# Minibinder Mutations Against an ArnR1-like Winged Helix-Turn-Helix Domain

## Target and starting design

A tyrosine near the N-terminus of the target is the most distinctive feature of this site: an aromatic ring with a polar hydroxyl, set between a lysine and a glutamate. The target is an ArnR1-like winged helix-turn-helix domain-containing protein from candidate division MSBL1.

Target sequence: MRRSKYEVVRDILALAGERSSLSKSKIKRKVGLNYTQVEKYISHLQDKGILLEGREGNPETKYKVSEKGRELKEKLDDVTDYL

The binder is a small helical protein.

Starting design: SDDIEEEIKELLELLKELKKLLENGEDDSDEAEKEYKKLFQKIQATLDRLEPSGGHPELIKRLRKIKDALKDIKNFFKDFDGEEEREKAERRRN

Here is the predicted structure of the unmutated complex.
């Protein structure tokens, strides 16, 4: 029943796709996180170079998945779908 | 050979045990660290046996991907809760 941190990150990265950018609002709503959780995951994903910020200081900050982030998504899929 | 199939079955069991710990929120537990070590060691041992044979190129490629994925995933989450715990402790002291 509980979602692991692996599954939450995989869900966040799945929202991005090649065509779309992400806002905190979209991640919160679509992944089902509270505000504190969204901030924690976004900050960590940025620290690791997985999400890139489009423009700092924008009230509706948009995030894009880096090439490293697309690779992480594939790796998460490999681990969780191996079974 | 049958030995390789047995090793793959053991790898899948180790992945299942690790997955169970992660789903229970035990990412930072001693048990999870032990399961990571077992899995890394098993994958490396399997790769060491397969590379000389040359007969399993797709399996070798997949095992390398899984090993790299587990390494990156473990590193990605290593400080995820630890940073939060440290910040909470600092606030309580202040």
């Amino acid at each position: 029943m509980r979602r692991s941190k692996y599954e939450v990150v995989r869900d966040i990265l799945a929202l991005a796709g090649e065509r779309s950018s992400l806002s905190k609002s979209k991640i919160k709503r679509k992944v089902g996180l509270n505000y504190t959780q969204v901030e924690k995951y976004i900050s960590h994903l940025q620290d690791k170079g997985i999400l890139l910020e489009g423009r700092e200081g924008n009230p509706e900050t948009k995030y894009k998945v880096s090439e490293k982030g697309r690779e992480l998504k594939e790796k998460l899929d490999d681990v969780t779908d191996y079974l | 050979s049958d030995d390789i199939e047995e090793e793959i079955k053991e790898l899948l069991e180790l992945l299942k045990e690790l997955k169970k710990l992660l789903e229970n929120g035990e990412d930072d537990s001693d048990e999870a660290e032990k399961e990571y070590k077992k899995l890394f060691q098993k994958i490396q041992a399997t790769l060491d046996r397969l590379e000389p044979s040359g007969g399993h190129p797709e399996l070798i490629k997949r095992l390398r991907k899984i090993k790299d994925a587990l390494k990156d995933i473990k590193n990605f989450f290593k400080d995820f809760d630890g940073e939060e715990e440290r910040e909470k402790a600092e606030r309580r002291r202040n």

The tyrosine is the target's Y6, flanked by K5 and E7. Around it lie a greasy, partly aromatic C-terminal stretch (L76, V79, Y82, L83) and a patch that mixes positive charge with rings (K40, Y41, H44, K48). In the starting design, binder helix 1 lays L12 and L15 on target Y82 and L22 on Y6. Binder helix 3 supplies I73, F76 and F77, while F80 and D81 on helix 4 meet K5 and K40. Binder E23 sits close to target E7, a pairing of like charges.

Structures and outcomes alike are computed, not measured: each effect comes from comparing how a structure prediction model rates the interfaces. Whether any of these designs really binds is unknown.

## E23D, D68E and F80E

The triple mutation E23D, D68E, F80E, placed in the starting design, is predicted to shift binding unfavorably, and the starting design remains the best so far. Binder F80, on helix 4, packs against target K5, K40, Y41 and H44. E23 on helix 1 lies near target E7, and D68 on helix 3 has no steady contact. The model does not place the mutant reliably, so its new contacts cannot be read. Losing the broad aromatic face of F80 may contribute, even though glutamate's charge could in principle suit the lysines, but the mutations are not separated.

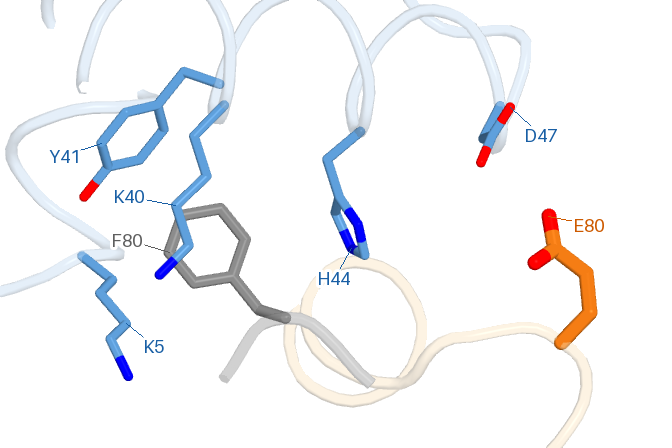
F80E, with the mutant laid onto the earlier design's pose, near target K5, K40, Y41, H44 and D47; the old side chain is gray, the new one orange and the target's residues blue. In every panel, a dashed line is a polar contact in that particular model; a bond that most other predictions lack is treated as absent in the text.

## L22F

In short, the L22F mutant is predicted to bind the target about as well as the best design so far, which is kept. Binder L22 sits on helix 1 and packs on target Y6; F22 does the same. The hydrogen bond from binder Y36 to Y6 disappears. One hydrophobic side chain replaces another here, which probably explains why the contact with the tyrosine survives.

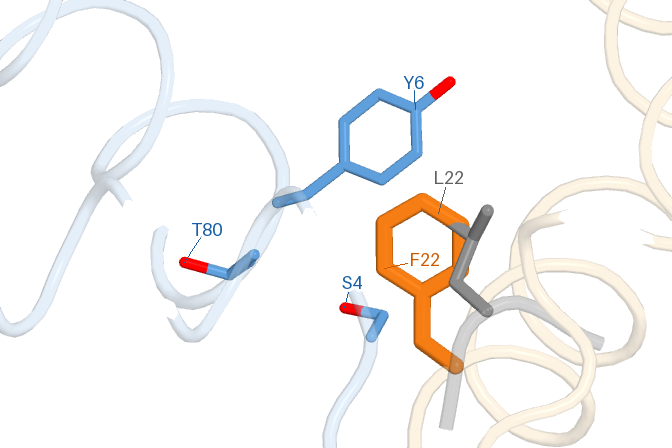
L22F, with the old binder laid onto the new pose, near target S4, Y6 and T80.

## I8F, L12M and I73V

With I8F, L12M and I73V in place, the binder is predicted to match the best design so far, which again stands. On helix 1, I8 has only a marginal contact with target Y82 and loses it as F8, while L12 gives up its packing on Y82 as M12. On helix 3, I73 packs on target Y6, K75, L76 and V79; the shorter V73 keeps all but V79. Binder D28 gains a salt bridge with target K5, and this new charge pairing may offset some of the lost packing.

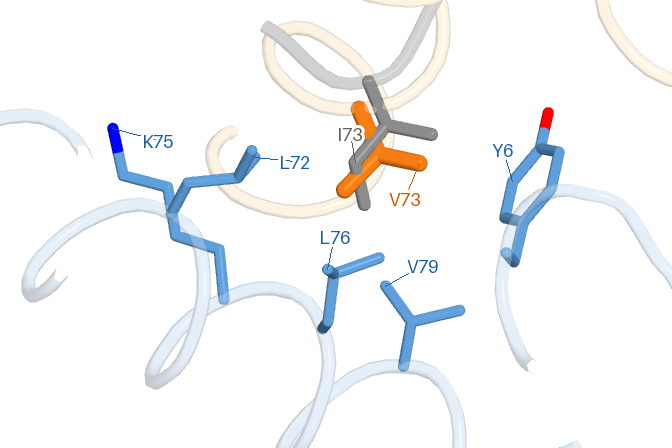
I73V near target Y6, L72, K75, L76 and V79.

## E23K, L63A and I66V

The engagement of the E23K, L63A, I66V mutant with the target likely intensifies, and all three mutations are carried forward in a new best design. On helix 1, E23 faces target E7 with like charge; K23 forms a salt bridge with it instead. On helix 3, A63 makes a slight contact with target Y82 where L63 has none that is steady, and V66 keeps the packing of I66 on Y82. Binder K19 now packs on target V79 and bonds to its backbone, while D27 stops packing on K5 and Y36 loses its hydrogen bond to Y6. Swapping repulsion for attraction at E7 is a plausible source of the gain, though the mutations arrive together.

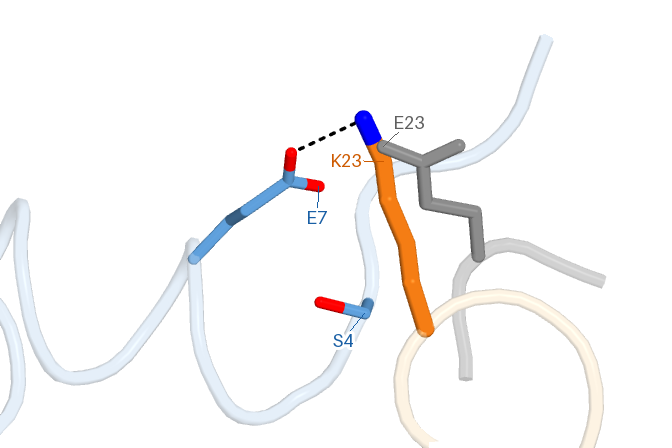
E23K near target S4 and E7.

## F77Y

F77Y is flagged for a possible loss of affinity, and the best design so far does not change. Binder F77, on helix 3, packs on target K5, Y6 and V9. Y77 retains all of that packing, and its side chain adds a hydrogen bond to the backbone of K5. The contacts alone therefore do not account for the decline; one possibility is that a polar hydroxyl is costly to bury in this largely hydrophobic spot.

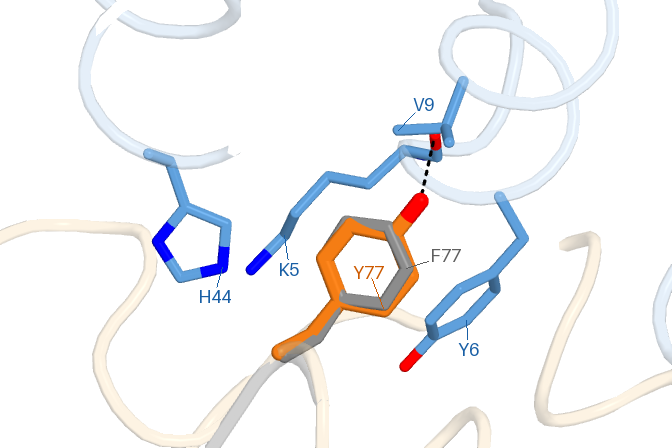
F77Y near target K5, Y6, V9 and H44.

## L15F, K65P and I73T

The triple mutation L15F, K65P, I73T, placed in the best design so far, is predicted to shift binding unfavorably by a large margin, and it is not kept. On helix 1, L15 packs on target Y82, whereas F15 only grazes L83. On helix 3, K65 loses its salt bridge with target D78 when it becomes proline, and T73 holds on to Y6 but not K75, L76 or V79. The contacts of binder K19 with V79 and the salt bridge of K23 with E7 also vanish. The combined loss of charge pairing and hydrophobic packing plausibly explains the drop, but no single mutation can be blamed.

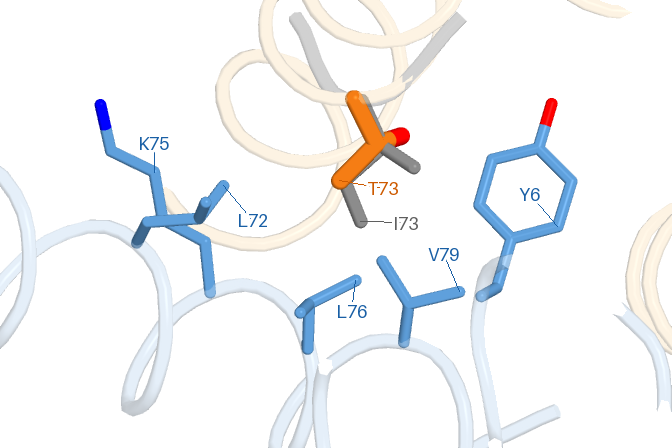
I73T near target Y6, L72, K75, L76 and V79.

## K65E, I73M and F77M

In short, the K65E, I73M, F77M mutant is predicted to bind the target far worse, so the best design so far is retained. All three positions lie on binder helix 3. E65 has no steady contact where K65 pairs with target D78. M73 keeps Y6, L76 and V79 but drops K75, and M77 keeps K5 and Y6 but drops V9. Binder D72 also stops packing on K75. Reversing the charge opposite D78 is one likely contributor among several changes.

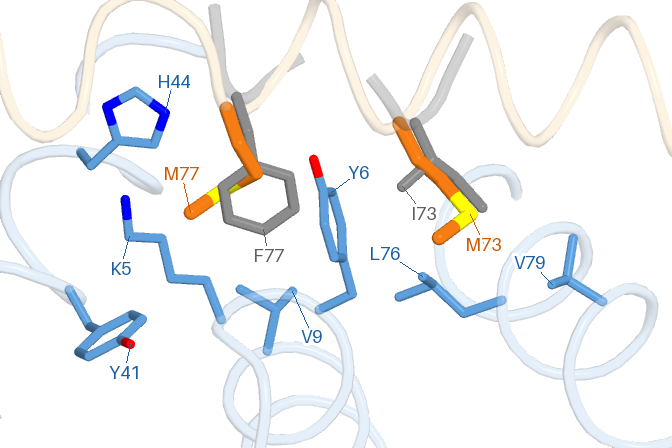
I73M and F77M near target K5, Y6, V9, Y41, H44, L76 and V79.

## F76V

With F76V in place, the binder is predicted to match the best design so far, which is left as it is. Binder F76, on helix 3, packs on target H44, L45, K48, I50 and L72, and its backbone bonds to H44. The smaller V76 retains the backbone bond and the packing on L72 but loses the rest. The contacts do not explain why so much lost packing costs so little.

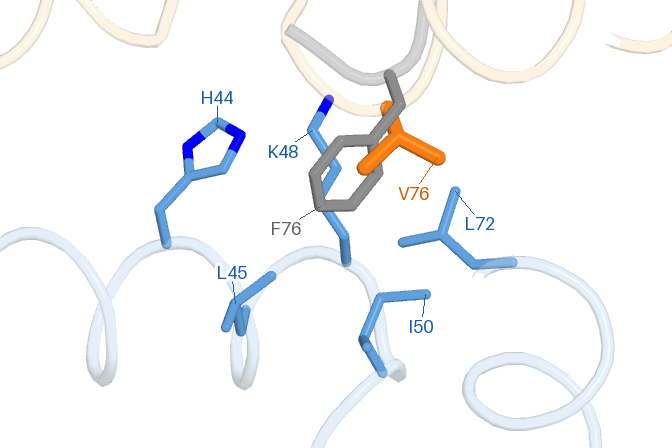
F76V near target H44, L45, K48, I50 and L72.

## R62L, A63E and A69G

The engagement of the R62L, A63E, A69G mutant with the target likely fades, and strongly; the mutations are dropped. All three residues sit on binder helix 3. R62 packs on target Y82, A63 touches it lightly, and A69 packs on K75. The mutant has no reliable modelled placement, so its own contacts remain unknown. Glycine tends to loosen helices, which may matter on this interface helix, but the trial cannot separate that from the other changes.

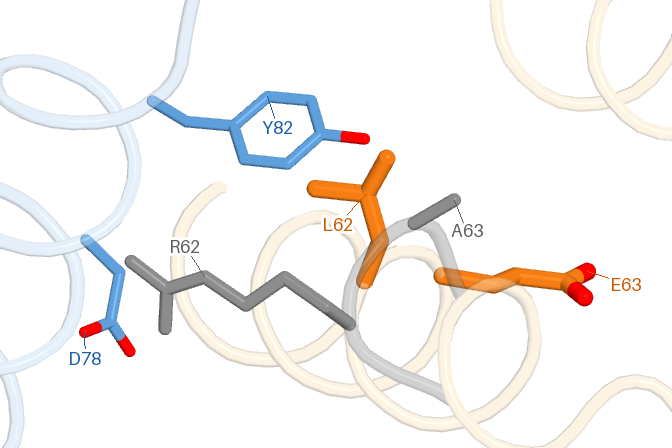
R62L and A63E, with the mutant laid onto the earlier design's pose, near target D78 and Y82.

## K19L

K19L is flagged for a possible gain in affinity and is carried forward in a new best design. Binder K19, on helix 1, packs on target V79, and its side chain bonds to the backbone of V79, T80 and Y82. L19 gives up those hydrogen bonds and packs on V79 and L83. A hydrophobic side chain probably suits these hydrophobic neighbors better than a charged one, enough to outweigh the lost bonds.

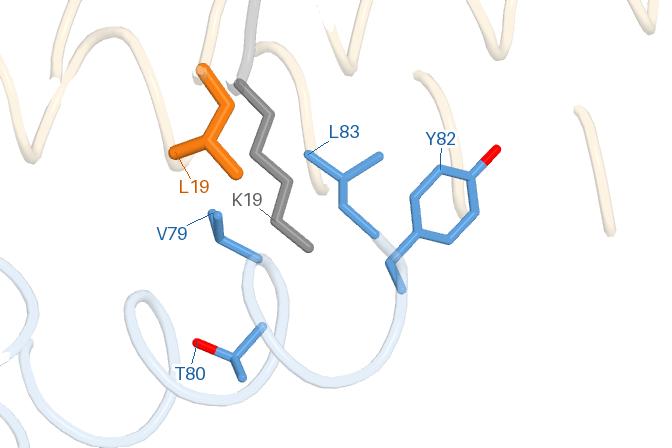
K19L near target V79, T80, Y82 and L83.

## L12M, K65L and L70R

The triple mutation L12M, K65L, L70R, placed in the best design so far, is predicted to shift binding unfavorably by a large margin, and the previous best stands. On helix 1, M12 still packs on target Y82 as L12 does. On helix 3, L65 loses both the packing and the salt bridge of K65 with D78, and R70 has only a trace of L70's packing on V79. The backbone bond from binder L22 to Y6 goes too. Lost charge at position 65 and added charge beside a valine at position 70 are both plausible causes.

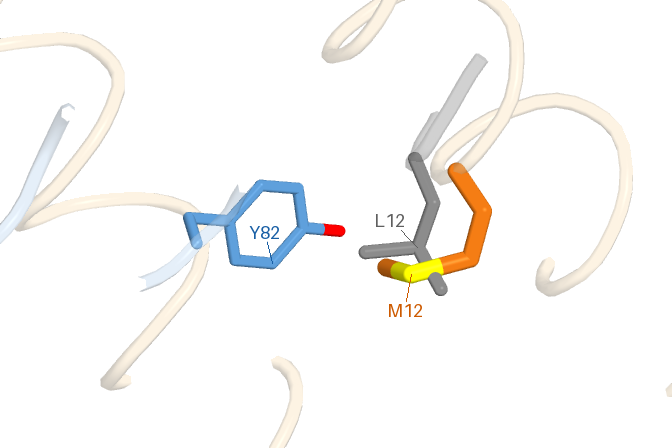
L12M near target Y82.

## L12I, L22I and L39I

In short, the L12I, L22I, L39I mutant is predicted to bind the target better, and it becomes the best design so far. On helix 1, I12 keeps the packing of L12 on target Y82. I22 loses the packing and backbone bond of L22 with Y6 and merely brushes K5. L39, on helix 2, has no steady contact before or after. Meanwhile L15 packs on L83, and both L19 and K23 pack on Y6. This redistribution around the tyrosine may underlie the gain, but it cannot be traced to one mutation.

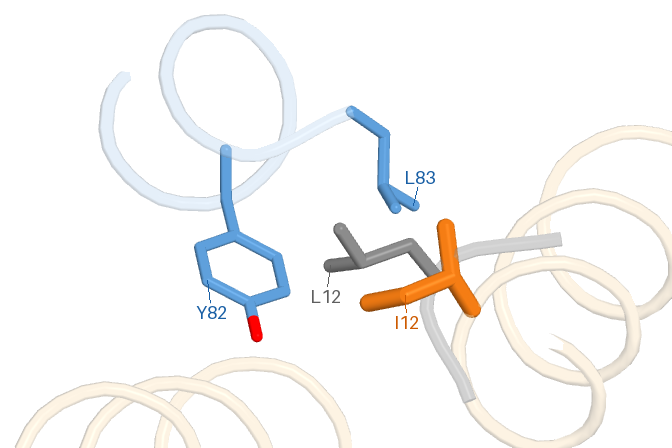
L12I near target Y82 and L83.

## H56Q, K71A and I73L

With H56Q, K71A and I73L in place, the binder is predicted to underperform the best design so far by a wide margin, and the three are discarded. H56, in a loop, and K71, on helix 3, touch nothing steadily in either version. On helix 3, L73 keeps I73's packing on target Y6 and L76 but loses K75. Binder I22 gains packing on Y6, while L19 loses its own, G25 loses a backbone bond to K5, and F76 no longer packs on V9. These modest shifts do not fully explain so large a drop.

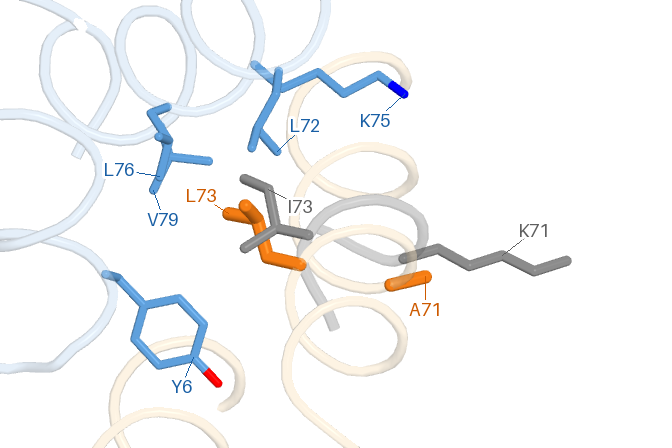
I73L and K71A near target Y6, L72, K75, L76 and V79.

## V66G, F80V and E83Q

The engagement of the V66G, F80V, E83Q mutant with the target likely fades sharply, and the best design so far stays in place. On helix 3, V66 packs on target V79 and Y82, but G66 leaves only a faint contact with V79. On helix 4, V80 keeps H44 and loses K5, K40 and Y41, while position 83 has no steady contact either way. Backbone bonds from binder G25 to K5 and L59 to Y82 also go. Smaller side chains at 66 and 80 offer less surface, a likely though unseparated cause.

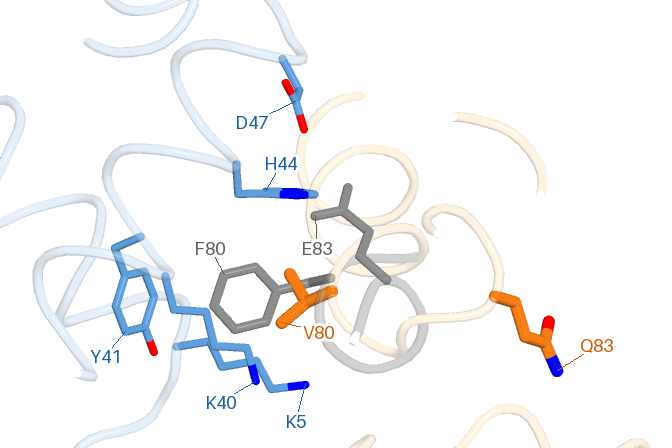
F80V and E83Q near target K5, K40, Y41, H44 and D47.

## I22M, F76H and D81E

The I22M, F76H, D81E mutant is flagged for a possible loss of affinity, and none of it is carried forward. On helix 1, M22 gains packing on target Y6 and a backbone bond to it. On helix 3, H76 keeps the backbone bond to H44 and the packing on L72, adds K68, and loses V9, H44, L45, K48 and I50 as packing partners. On helix 4, E81 keeps the salt bridge of D81 with K5 but not K40. Binder L19 also leaves Y6. The weaker charge pairing and reduced packing may together outweigh the gains.

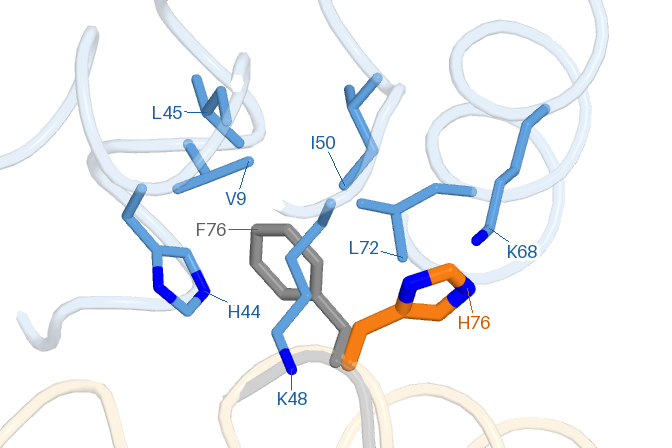
F76H near target V9, H44, L45, K48, I50, K68 and L72.

## R62I, A63V and F77E

The triple mutation R62I, A63V, F77E, placed in the best design so far, is predicted to shift binding unfavorably, so that design stands. All three positions are on binder helix 3. I62 packs on target Y82 just as R62 does, but V63 loses A63's contact there. E77 keeps K5 and Y6, adds side-chain bonds to their backbones, and loses V9. Binder I12 also leaves Y82. A charged side chain is probably a poor substitute for F77's hydrophobic ring, although the other mutations may contribute.

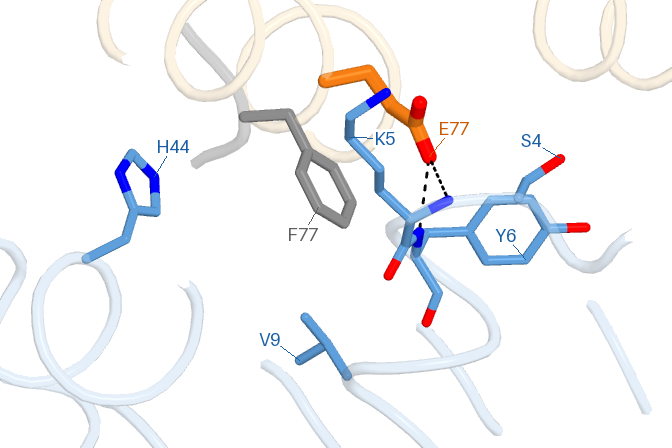
F77E near target S4, K5, Y6, V9 and H44.

## I12W, K23L and F80L

In short, the I12W, K23L, F80L mutant is predicted to bind the target far worse, and the best design so far is unchanged. On helix 1, W12 trades I12's packing on target Y82 for packing on L83 and a side-chain bond to the backbone of Y82. L23 keeps Y6 but loses S4 and E7, including the salt bridge. On helix 4, L80 keeps K40 and H44 but loses K5 and Y41. Lost charge pairing at E7 and the missing aromatic ring at position 80 are plausible, inseparable causes.

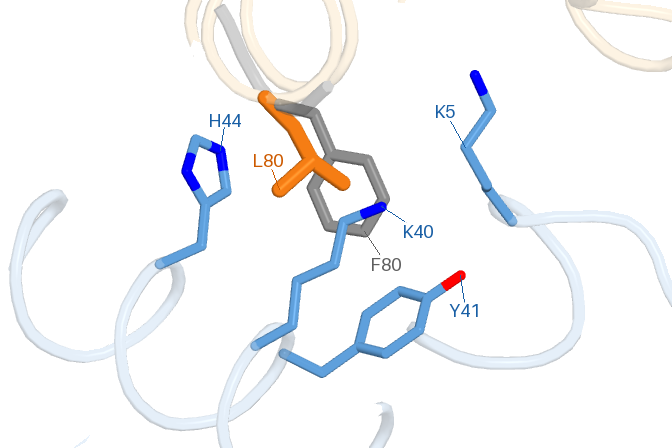
F80L near target K5, K40, Y41 and H44.

## Final design

The best design overall combines E23K, L63A, I66V, K19L, L12I, L22I and L39I, and is predicted to bind far better than the starting design.

Final design: SDDIEEEIKELIELLKELLKLIKNGEDDSDEAEKEYKKIFQKIQATLDRLEPSGGHPELIKRARKVKDALKDIKNFFKDFDGEEEREKAERRRN

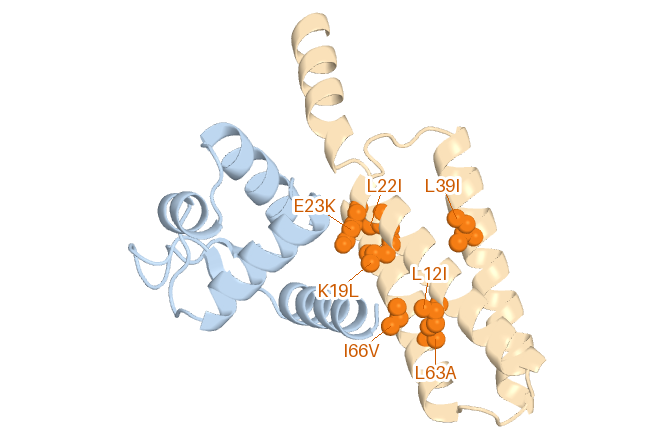
The whole final complex, with the target in pale blue, the binder in pale orange, and the side chains that differ from the start as orange spheres.

## What this target wants from a binder

The predictions favor a hydrophobic helix 1 against the target's C-terminal stretch, with leucine at binder position 19 the clearest case, since K19L is tested alone. Aliphatic residues at 12 and 15 suit Y82 and L83. Position 22 tolerates leucine, phenylalanine or isoleucine near Y6.

On helix 3, phenylalanine at 77 is favored beside K5, Y6 and V9: tyrosine alone is predicted to be worse, and methionine and glutamate appear only in losing combinations. Isoleucine at 73 is a sound default; valine is tolerated within a neutral combination, while threonine, methionine and leucine occur in poor ones. Position 76 is more forgiving, since valine alone changes little. On helix 4, phenylalanine at 80 fits the mixed patch of K5, K40, Y41 and H44, and every combination that replaces it is predicted to do worse.

Charge should complement the target: lysine at 23 toward E7, lysine at 65 toward D78, and aspartate at 72 and 81 toward K75 and the K5/K40 pair. The evidence for 23 and 65 comes from combined mutations, and position 72 is never varied, so these remain tentative. The predictions advise against like charges near E7 or D78, charged residues in place of F77, and shrinking several packing residues at once.